User: A lone phenylalanine sits among the many charged side chains of this site, on a plasmid stabilization protein from unclassified Bacteroidota. The binder is a nanobody, numbered sequentially along its chain.

Target sequence: MNIKLSPFAEQDLDESKEYYDQQKIGLGDEFISEIVEKFELIKQNPKQFPIQYKKMQKATLDRFSFGIFYIVKNLTIYVLGIFHSSRNPKTMKDRYKTQG

Starting nanobody: QVQLVESGGGLVQPGGSLRLSCAASGFTLSSYHISWVRQAPGEGFEWVSSIDSDGNTPDGDSAKGRFTTSRDDAKNTLYLQMSNLQPEDTGVYYCATLVKDSSGYLEFSWGQGTQVTVSS

In silico complex, binder last:
Amino acid sequence: MNIKLSPFAEQDLDESKEYYDQQKIGLGDEFISEIVEKFELIKQNPKQFPIQYKKMQKATLDRFSFGIFYIVKNLTIYVLGIFHSSRNPKTMKDRYKTQG
Amino acid sequence: QVQLVESGGGLVQPGGSLRLSCAASGFTLSSYHISWVRQAPGEGFEWVSSIDSDGNTPDGDSAKGRFTTSRDDAKNTLYLQMSNLQPEDTGVYYCATLVKDSSGYLEFSWGQGTQVTVSS
Repeated sequence: MNIKLSPFAEQDLDESKEYYDQQKIGLGDEFISEIVEKFELIKQNPKQFPIQYKKMQKATLDRFSFGIFYIVKNLTIYVLGIFHSSRNPKTMKDRYKTQG
Repeated sequence: QVQLVESGGGLVQPGGSLRLSCAASGFTLSSYHISWVRQAPGEGFEWVSSIDSDGNTPDGDSAKGRFTTSRDDAKNTLYLQMSNLQPEDTGVYYCATLVKDSSGYLEFSWGQGTQVTVSS
């Protein structure tokens, strides 16, 4: 099963990486490595993480206060957003409506 | 069609060296940000180093000063030269990337990994 990021999720990832790189050189790459770890867990068992909204599930990072928001569609995992835990829930719902 | 194949791992003694390879097919490696990550037994994944499309090679703290990431564009292959290896460097090493498909989505890809064992 493949994981694909929407253009919006790509932007989320780029913005978050840049944010952490501005805090400390290399911290953004540490953030990405945890994202990669969660992607592998999602691939191994896409159903293991909680549903957050309709068919959208959330995998929460351990070191960083972010969630990976995804759906499973036609044997492909689509990442719709990567959001900090403080983000307004409306943002997540809007992504689902736009891309779900 | 996008494929990454890691190789070059093995058993070495402390202080030894290894060069890992990551052969890419189905995309032009030099156009993407590629990372080396590793997983030690019973632990999560740790970022080792990256190379971006501009050729910058940022390193993680554990790799600093000992590992060198490089790229051979003609062979579409990424390398990780590891020196002064220690038992804590033991793990499975992966190269990972996000590659755009024809629809504009980024597809996550990594290989099966290559085992590095530093015995002592």

How do they meet?

Advisor: That phenylalanine, the target's Phe39, lies in a helix that also carries Asp29, Val36 and Glu40. The nanobody's framework and CDR2 rest against this helix, while CDR3 forms backbone hydrogen bonds with the target's strand at Ile3 and Leu5. Every structure and outcome here is predicted by computation, and none is measured.

User: The first trial is F108L. The binder's Phe108, in CDR3, packs against the target's Ile3, Val36, Phe39 and Lys43, with a backbone hydrogen bond to Ile3. What happens?

Advisor: Predicted binding is about unchanged, so the starting design stays. Leu108 keeps the contacts with Val36 and Phe39 but loses the others. A smaller hydrophobic side chain apparently covers enough of this patch.

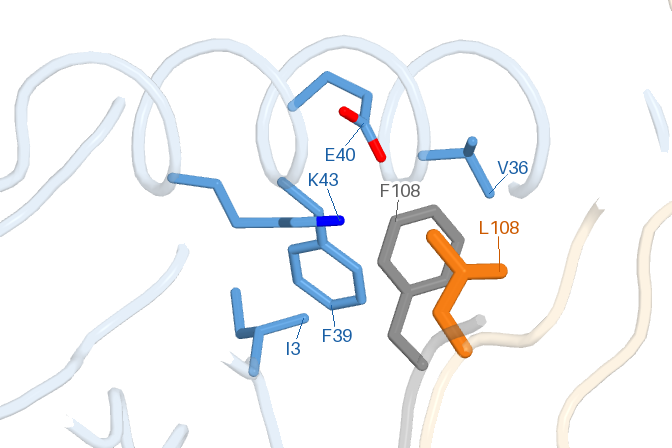
F108L near the target's Ile3, Val36 and Phe39, with the old side chain gray, the new one orange and target residues blue. Here and below, any dashes link polar atoms that lie close in one sampled model; some don't hold up in repeat predictions, and the text doesn't count them.

User: What about K100R with L106F, both in CDR3? Lys100 forms a salt bridge with the target's Glu10. Leu106 packs on Glu10 and makes a backbone hydrogen bond to the target's Leu5.

Advisor: The pair is predicted to bind much more tightly, and both substitutions carry forward. Arg100 has no lasting target contact, while Phe106 keeps the leucine's contacts and reaches the target's Pro7. A ring against proline could help, but this trial cannot divide the credit.

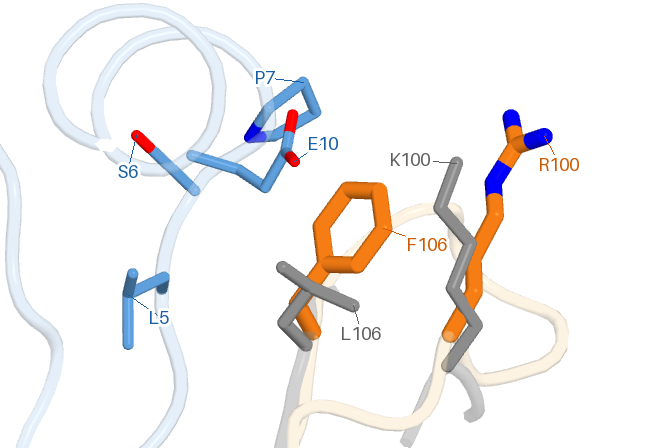
L106F and K100R, with the target's Leu5, Pro7 and Glu10.

User: D101I replaces a CDR3 aspartate that makes a salt bridge with the target's Lys4. How does it fare?

Advisor: Predicted binding is improved, and Ile101 joins the best design so far. It packs on Lys4, and the binder's His33 and Ala96 gain contacts with the target's Lys17 and Val36. An exposed salt bridge often contributes little, and isoleucine may instead suit the lysine's hydrocarbon stem or steady the loop.

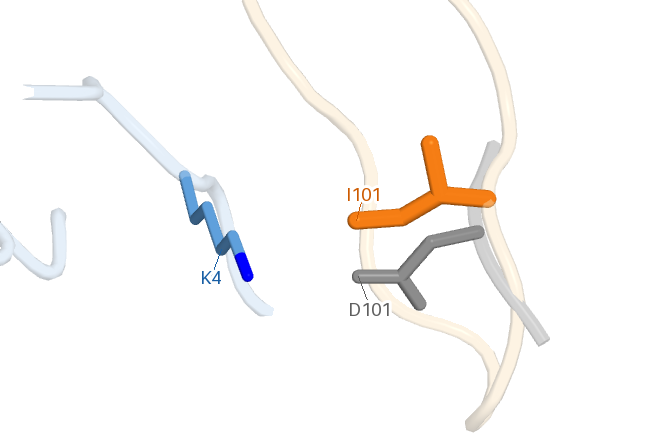
D101I beside the target's Lys4.

User: The binder's Tyr105, also in CDR3, lies against the target's Leu5, Ser6, Pro7 and Tyr78. What does Y105T do?

Advisor: It is expected to reduce affinity sharply, so tyrosine stays. No reliable pose emerges. Threonine may be too short and polar, or its branching next to the backbone may disturb the loop.

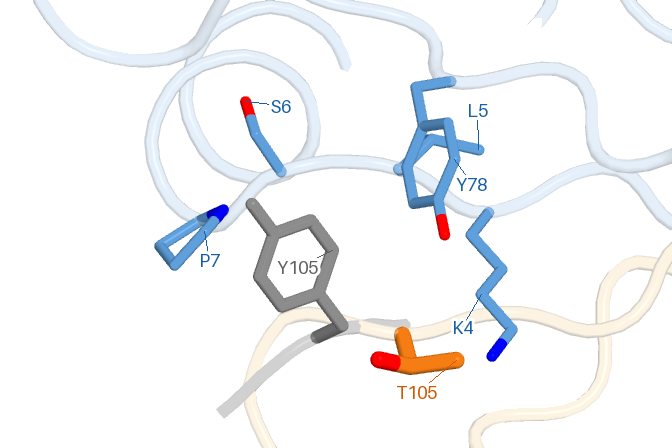
Y105T with the target's Leu5, Ser6, Pro7 and Tyr78.

User: And Y105L, replacing the same tyrosine with those same contacts?

Advisor: Leucine is predicted to strengthen binding, making this the best design so far. Leu105 trades the ring's contacts for packing on the target's Lys4. The binder's Glu107 gains a salt bridge to that lysine, and its Leu98 reaches the target's Glu10. The ring is evidently dispensable, and leucine may let the loop settle better along the strand.

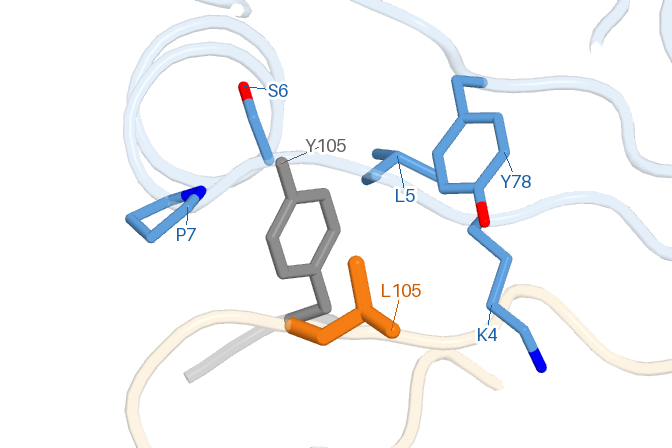
Y105L with the target's Lys4, Pro7 and Tyr78.

User: The binder's Phe106 packs on the target's Pro7 and Glu10, with its backbone bonded to Leu5. What comes of F106Q?

Advisor: Predicted binding is greatly reduced, and Phe106 is retained. Gln106 keeps the backbone bond and hydrogen-bonds to Glu10, but leaves Pro7. The binder's Arg100 gains a salt bridge to Glu10, while its Glu107 loses the one to Lys4. The new polar contacts seem a poor exchange for a hydrophobic side chain.

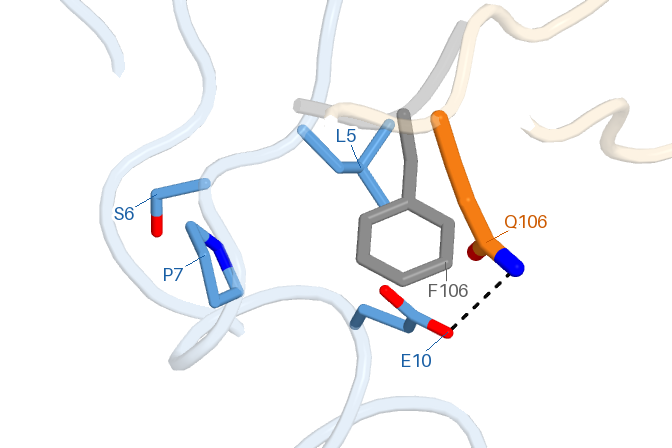
F106Q with the target's Leu5, Pro7 and Glu10.

User: S35D and S50H come together. The binder's Ser35, in CDR1, only grazes the target's Asp29, while Ser50, in CDR2, hydrogen-bonds to it. What is the result?

Advisor: This variant is predicted to bind far more weakly, and neither substitution is kept. Its position on the target is uncertain. Asp35 could repel Asp29, and His50 could crowd it, but either or both may be responsible.

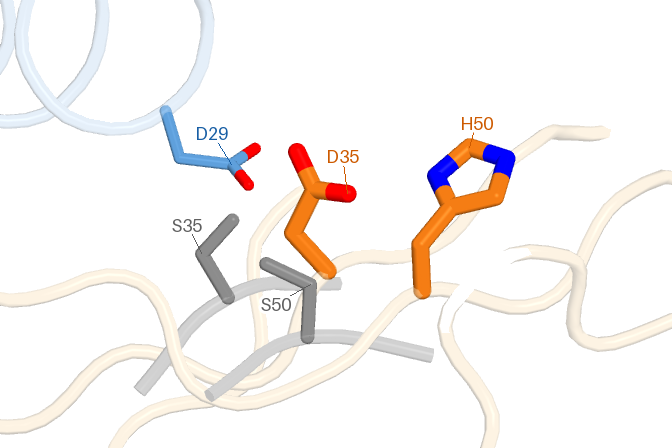
S50H and S35D around the target's Asp29.

User: F106L restores the starting leucine in place of the ring that touches the target's Pro7 and Glu10. Does it matter?

Advisor: Predicted binding is essentially the same, and Phe106 stays. Leu106 loses Pro7 but packs on the target's Leu5 and Glu10, with the backbone bond intact. This hints that K100R contributed to the earlier paired gain, although the loop has changed since then and Arg100's contacts offer no explanation.

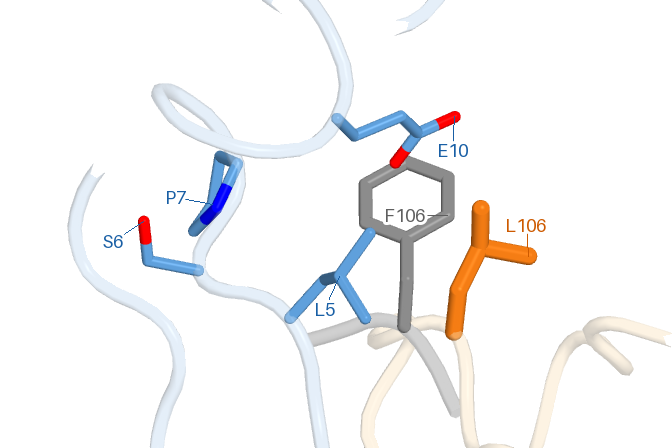
F106L with the target's Leu5, Pro7 and Glu10.

User: How about F106W, a larger ring against the target's Pro7 and Glu10?

Advisor: Tryptophan is predicted to weaken binding severely and is dropped. The complex has no dependable arrangement. A space that accepts leucine or phenylalanine may be too tight for the double ring.

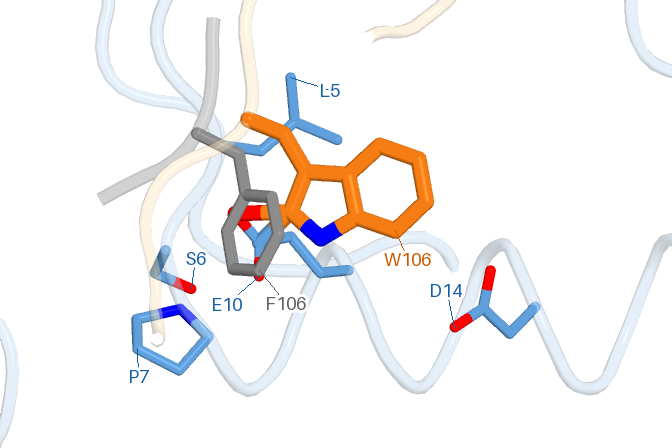
F106W with the target's Pro7, Glu10 and Asp14.

User: The binder's His33, in CDR1, packs on the target's Lys17 and hydrogen-bonds to Asp29. What does H33F give?

Advisor: A large drop in affinity is expected, so histidine remains. The variant cannot be placed with confidence. Phenylalanine offers a ring but no side-chain hydrogen bond, which probably leaves Asp29 short of a partner.

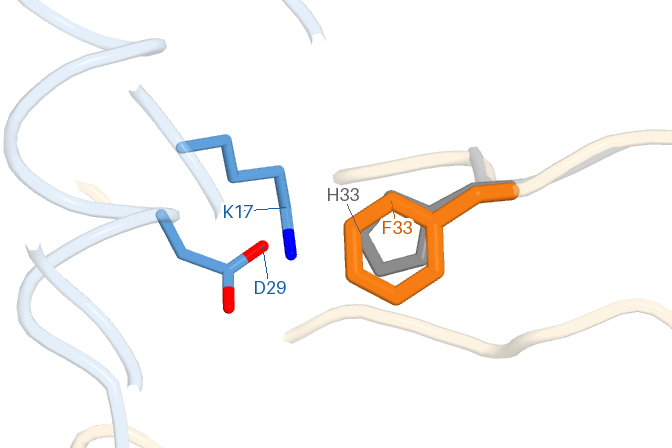
H33F laid onto the earlier design's pose, with the target's Lys17 and Asp29.

User: S50G removes the CDR2 side chain that hydrogen-bonds to the target's Asp29. What follows?

Advisor: The design is predicted to bind much more weakly, and Ser50 is kept. Gly50 makes no consistent target contact, and the binder's Asp61 now lies near the target's Glu30, a like charge. The serine hydroxyl likely helps anchor Asp29, though glycine's flexibility could also cost something.

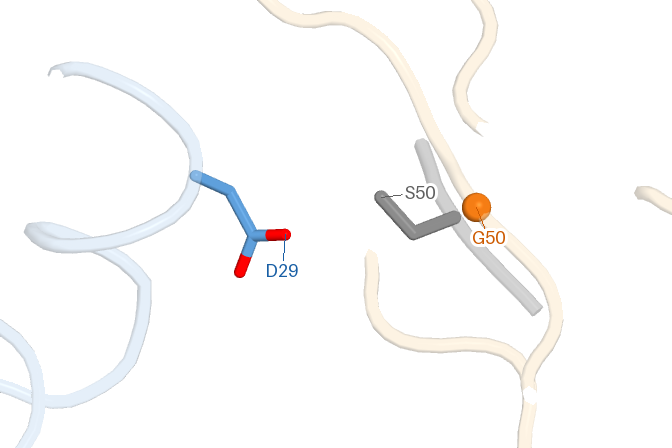
S50G beside the target's Asp29.

User: What about E107F, replacing the CDR3 glutamate that forms a salt bridge with the target's Lys4?

Advisor: Predicted binding is steeply reduced, with no trustworthy pose, so Glu107 stays. Losing the charge pair may be the cause, or a bulky ring may disrupt the stretch of CDR3 that pairs with the target's strand.

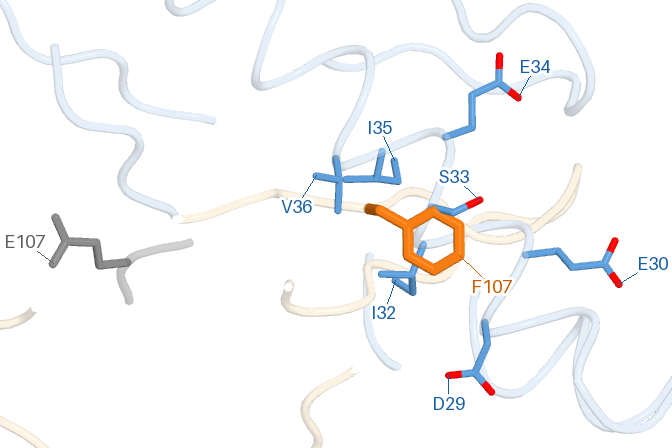
E107F laid onto the earlier design's pose, with the target's Asp29, Ser33 and Val36.

User: Next are S35G and L105I together. The binder's Ser35 brushes the target's Asp29, and Leu105 packs on the target's Lys4. How do they do?

Advisor: Together they are expected to reduce affinity greatly, and both are discarded. No clear binding mode is found. Isoleucine branches next to the backbone, as threonine does, which may suit position 105 poorly. Glycine could equally loosen the binder's fold, so the cause stays open.

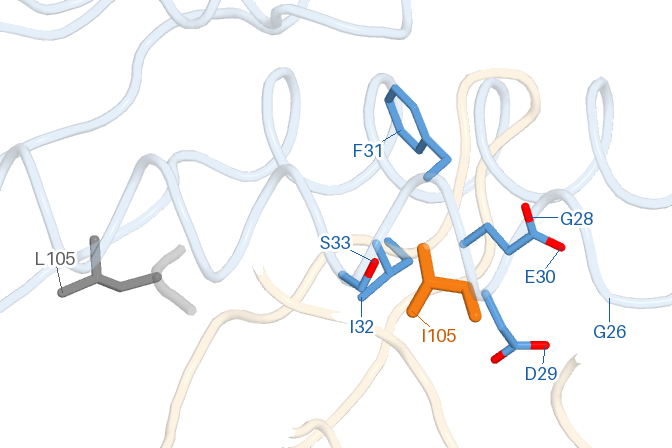
L105I laid onto the earlier design's pose, with the target's Asp29, Glu30 and Ser33.

User: The binder's Phe108 now packs on the target's Leu13, Val36 and Phe39, and still bonds to Ile3's backbone. What happens with F108T?

Advisor: Threonine is predicted to weaken binding considerably, so phenylalanine remains. The binder shifts, and Thr108 hydrogen-bonds to the target's Glu40 and Lys43. It still touches Val36 and Phe39 but loses Leu13 and the backbone bond. Given the earlier leucine result, this patch probably needs a sizeable hydrophobic side chain, aromatic or not.

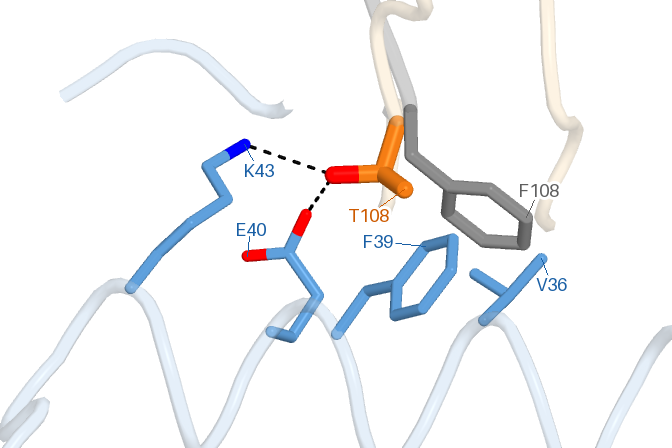
F108T with the old binder laid onto the new pose, showing the target's Val36, Phe39, Glu40 and Lys43.

User: The binder's Ile101 has only glancing contact with the target's Lys4 at this point. What does I101Q do?

Advisor: It is predicted to bind more weakly, and isoleucine stays. Gln101 touches Lys4 just as lightly, but the binder's Glu107 loses its salt bridge to that lysine. The effect may be indirect, through the shape of CDR3.

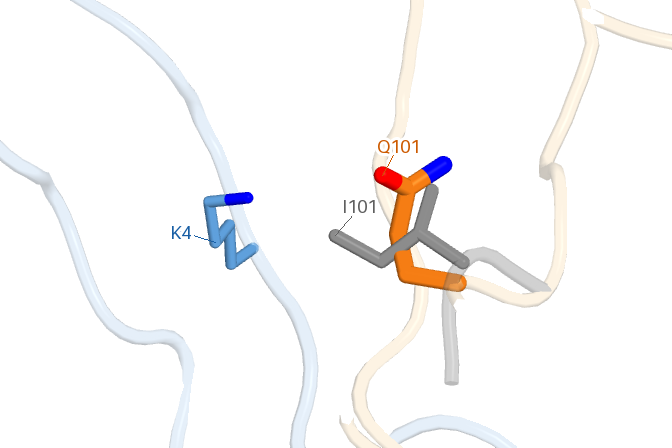
I101Q beside the target's Lys4.

User: And I101G, removing the side chain that skims the target's Lys4?

Advisor: Predicted binding is reduced, so Ile101 is retained. Gly101 has no stable target contact, and the binder shifts, losing its packing on the target's Lys17. With aspartate, glutamine and glycine all behind isoleucine, hydrophobic bulk here may help organize the loop.

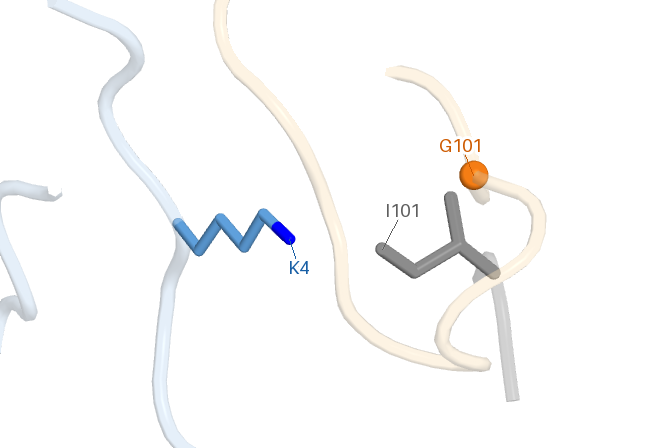
I101G beside the target's Lys4.

User: P58N is paired with F106V. The binder's Pro58, in CDR2, lightly touches the target's Asp29, and Phe106 packs on the target's Pro7 and Glu10. What is the outcome?

Advisor: The pair is predicted to bind far more weakly, and neither carries forward. Asn58 only skims the target's Ile25 and Asp29. Val106 keeps Glu10 and the backbone bond to Leu5 but misses Pro7. Valine may be too short, or losing proline may relax CDR2, and the two cannot be separated.

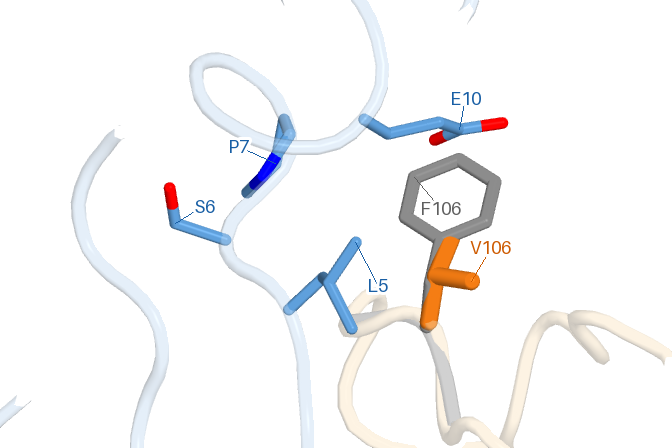
F106V with the target's Leu5, Pro7 and Glu10.

User: What about F106M, a flexible chain in place of the ring on the target's Pro7 and Glu10?

Advisor: Methionine is expected to reduce affinity, though less than glutamine or tryptophan, and Phe106 stays. Met106 holds Glu10 and the backbone bond but loses Pro7. Leucine loses Pro7 without penalty, so the difference may lie in methionine's flexibility or its lack of packing on Leu5.

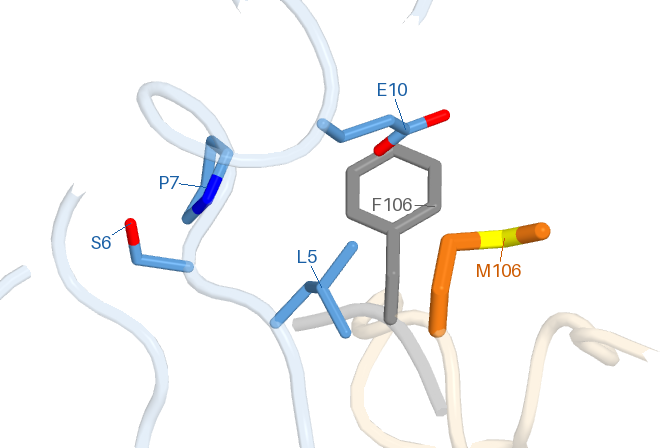
F106M with the target's Leu5, Pro7 and Glu10.

User: Which design is best overall?

Advisor: The one carrying K100R, D101I, Y105L and L106F. It is predicted to bind much more tightly than the starting nanobody, with a confidently modelled interface.

Final sequence: QVQLVESGGGLVQPGGSLRLSCAASGFTLSSYHISWVRQAPGEGFEWVSSIDSDGNTPDGDSAKGRFTTSRDDAKNTLYLQMSNLQPEDTGVYYCATLVRISSGLFEFSWGQGTQVTVSS

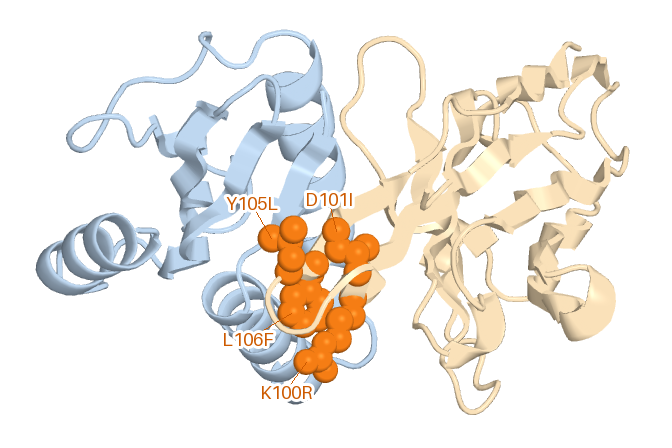
The final complex, with the target pale blue, the binder pale orange and side chains that differ from the start as orange spheres.

User: What does this target want from a binder?

Advisor: The predictions favor a CDR3 bonded to the backbone of the target's Ile3 and Leu5, with well-fitted hydrophobic side chains. That means phenylalanine or leucine at binder position 106, beside the target's Glu10, and at 108, against its Val36 and Phe39. Near the target's Lys4, they favor Ile101, Leu105 and the charge of Glu107. Arg100 is retained, though it is never tested alone.

On the helix, the predictions favor the binder's His33 and Ser50 as hydrogen-bond partners for the target's Asp29. The binder's Phe45, Trp47 and Trp110 also pack along that helix, but no trial varies them.

The predictions argue against removing either partner of Asp29, and against threonine at binder positions 105 or 108, glutamine or glycine at 101, phenylalanine at 107, and glutamine, tryptophan or methionine at 106. Although the site is rich in charge, new hydrogen bonds at 106 or 108 are not predicted to repay the loss of hydrophobic packing.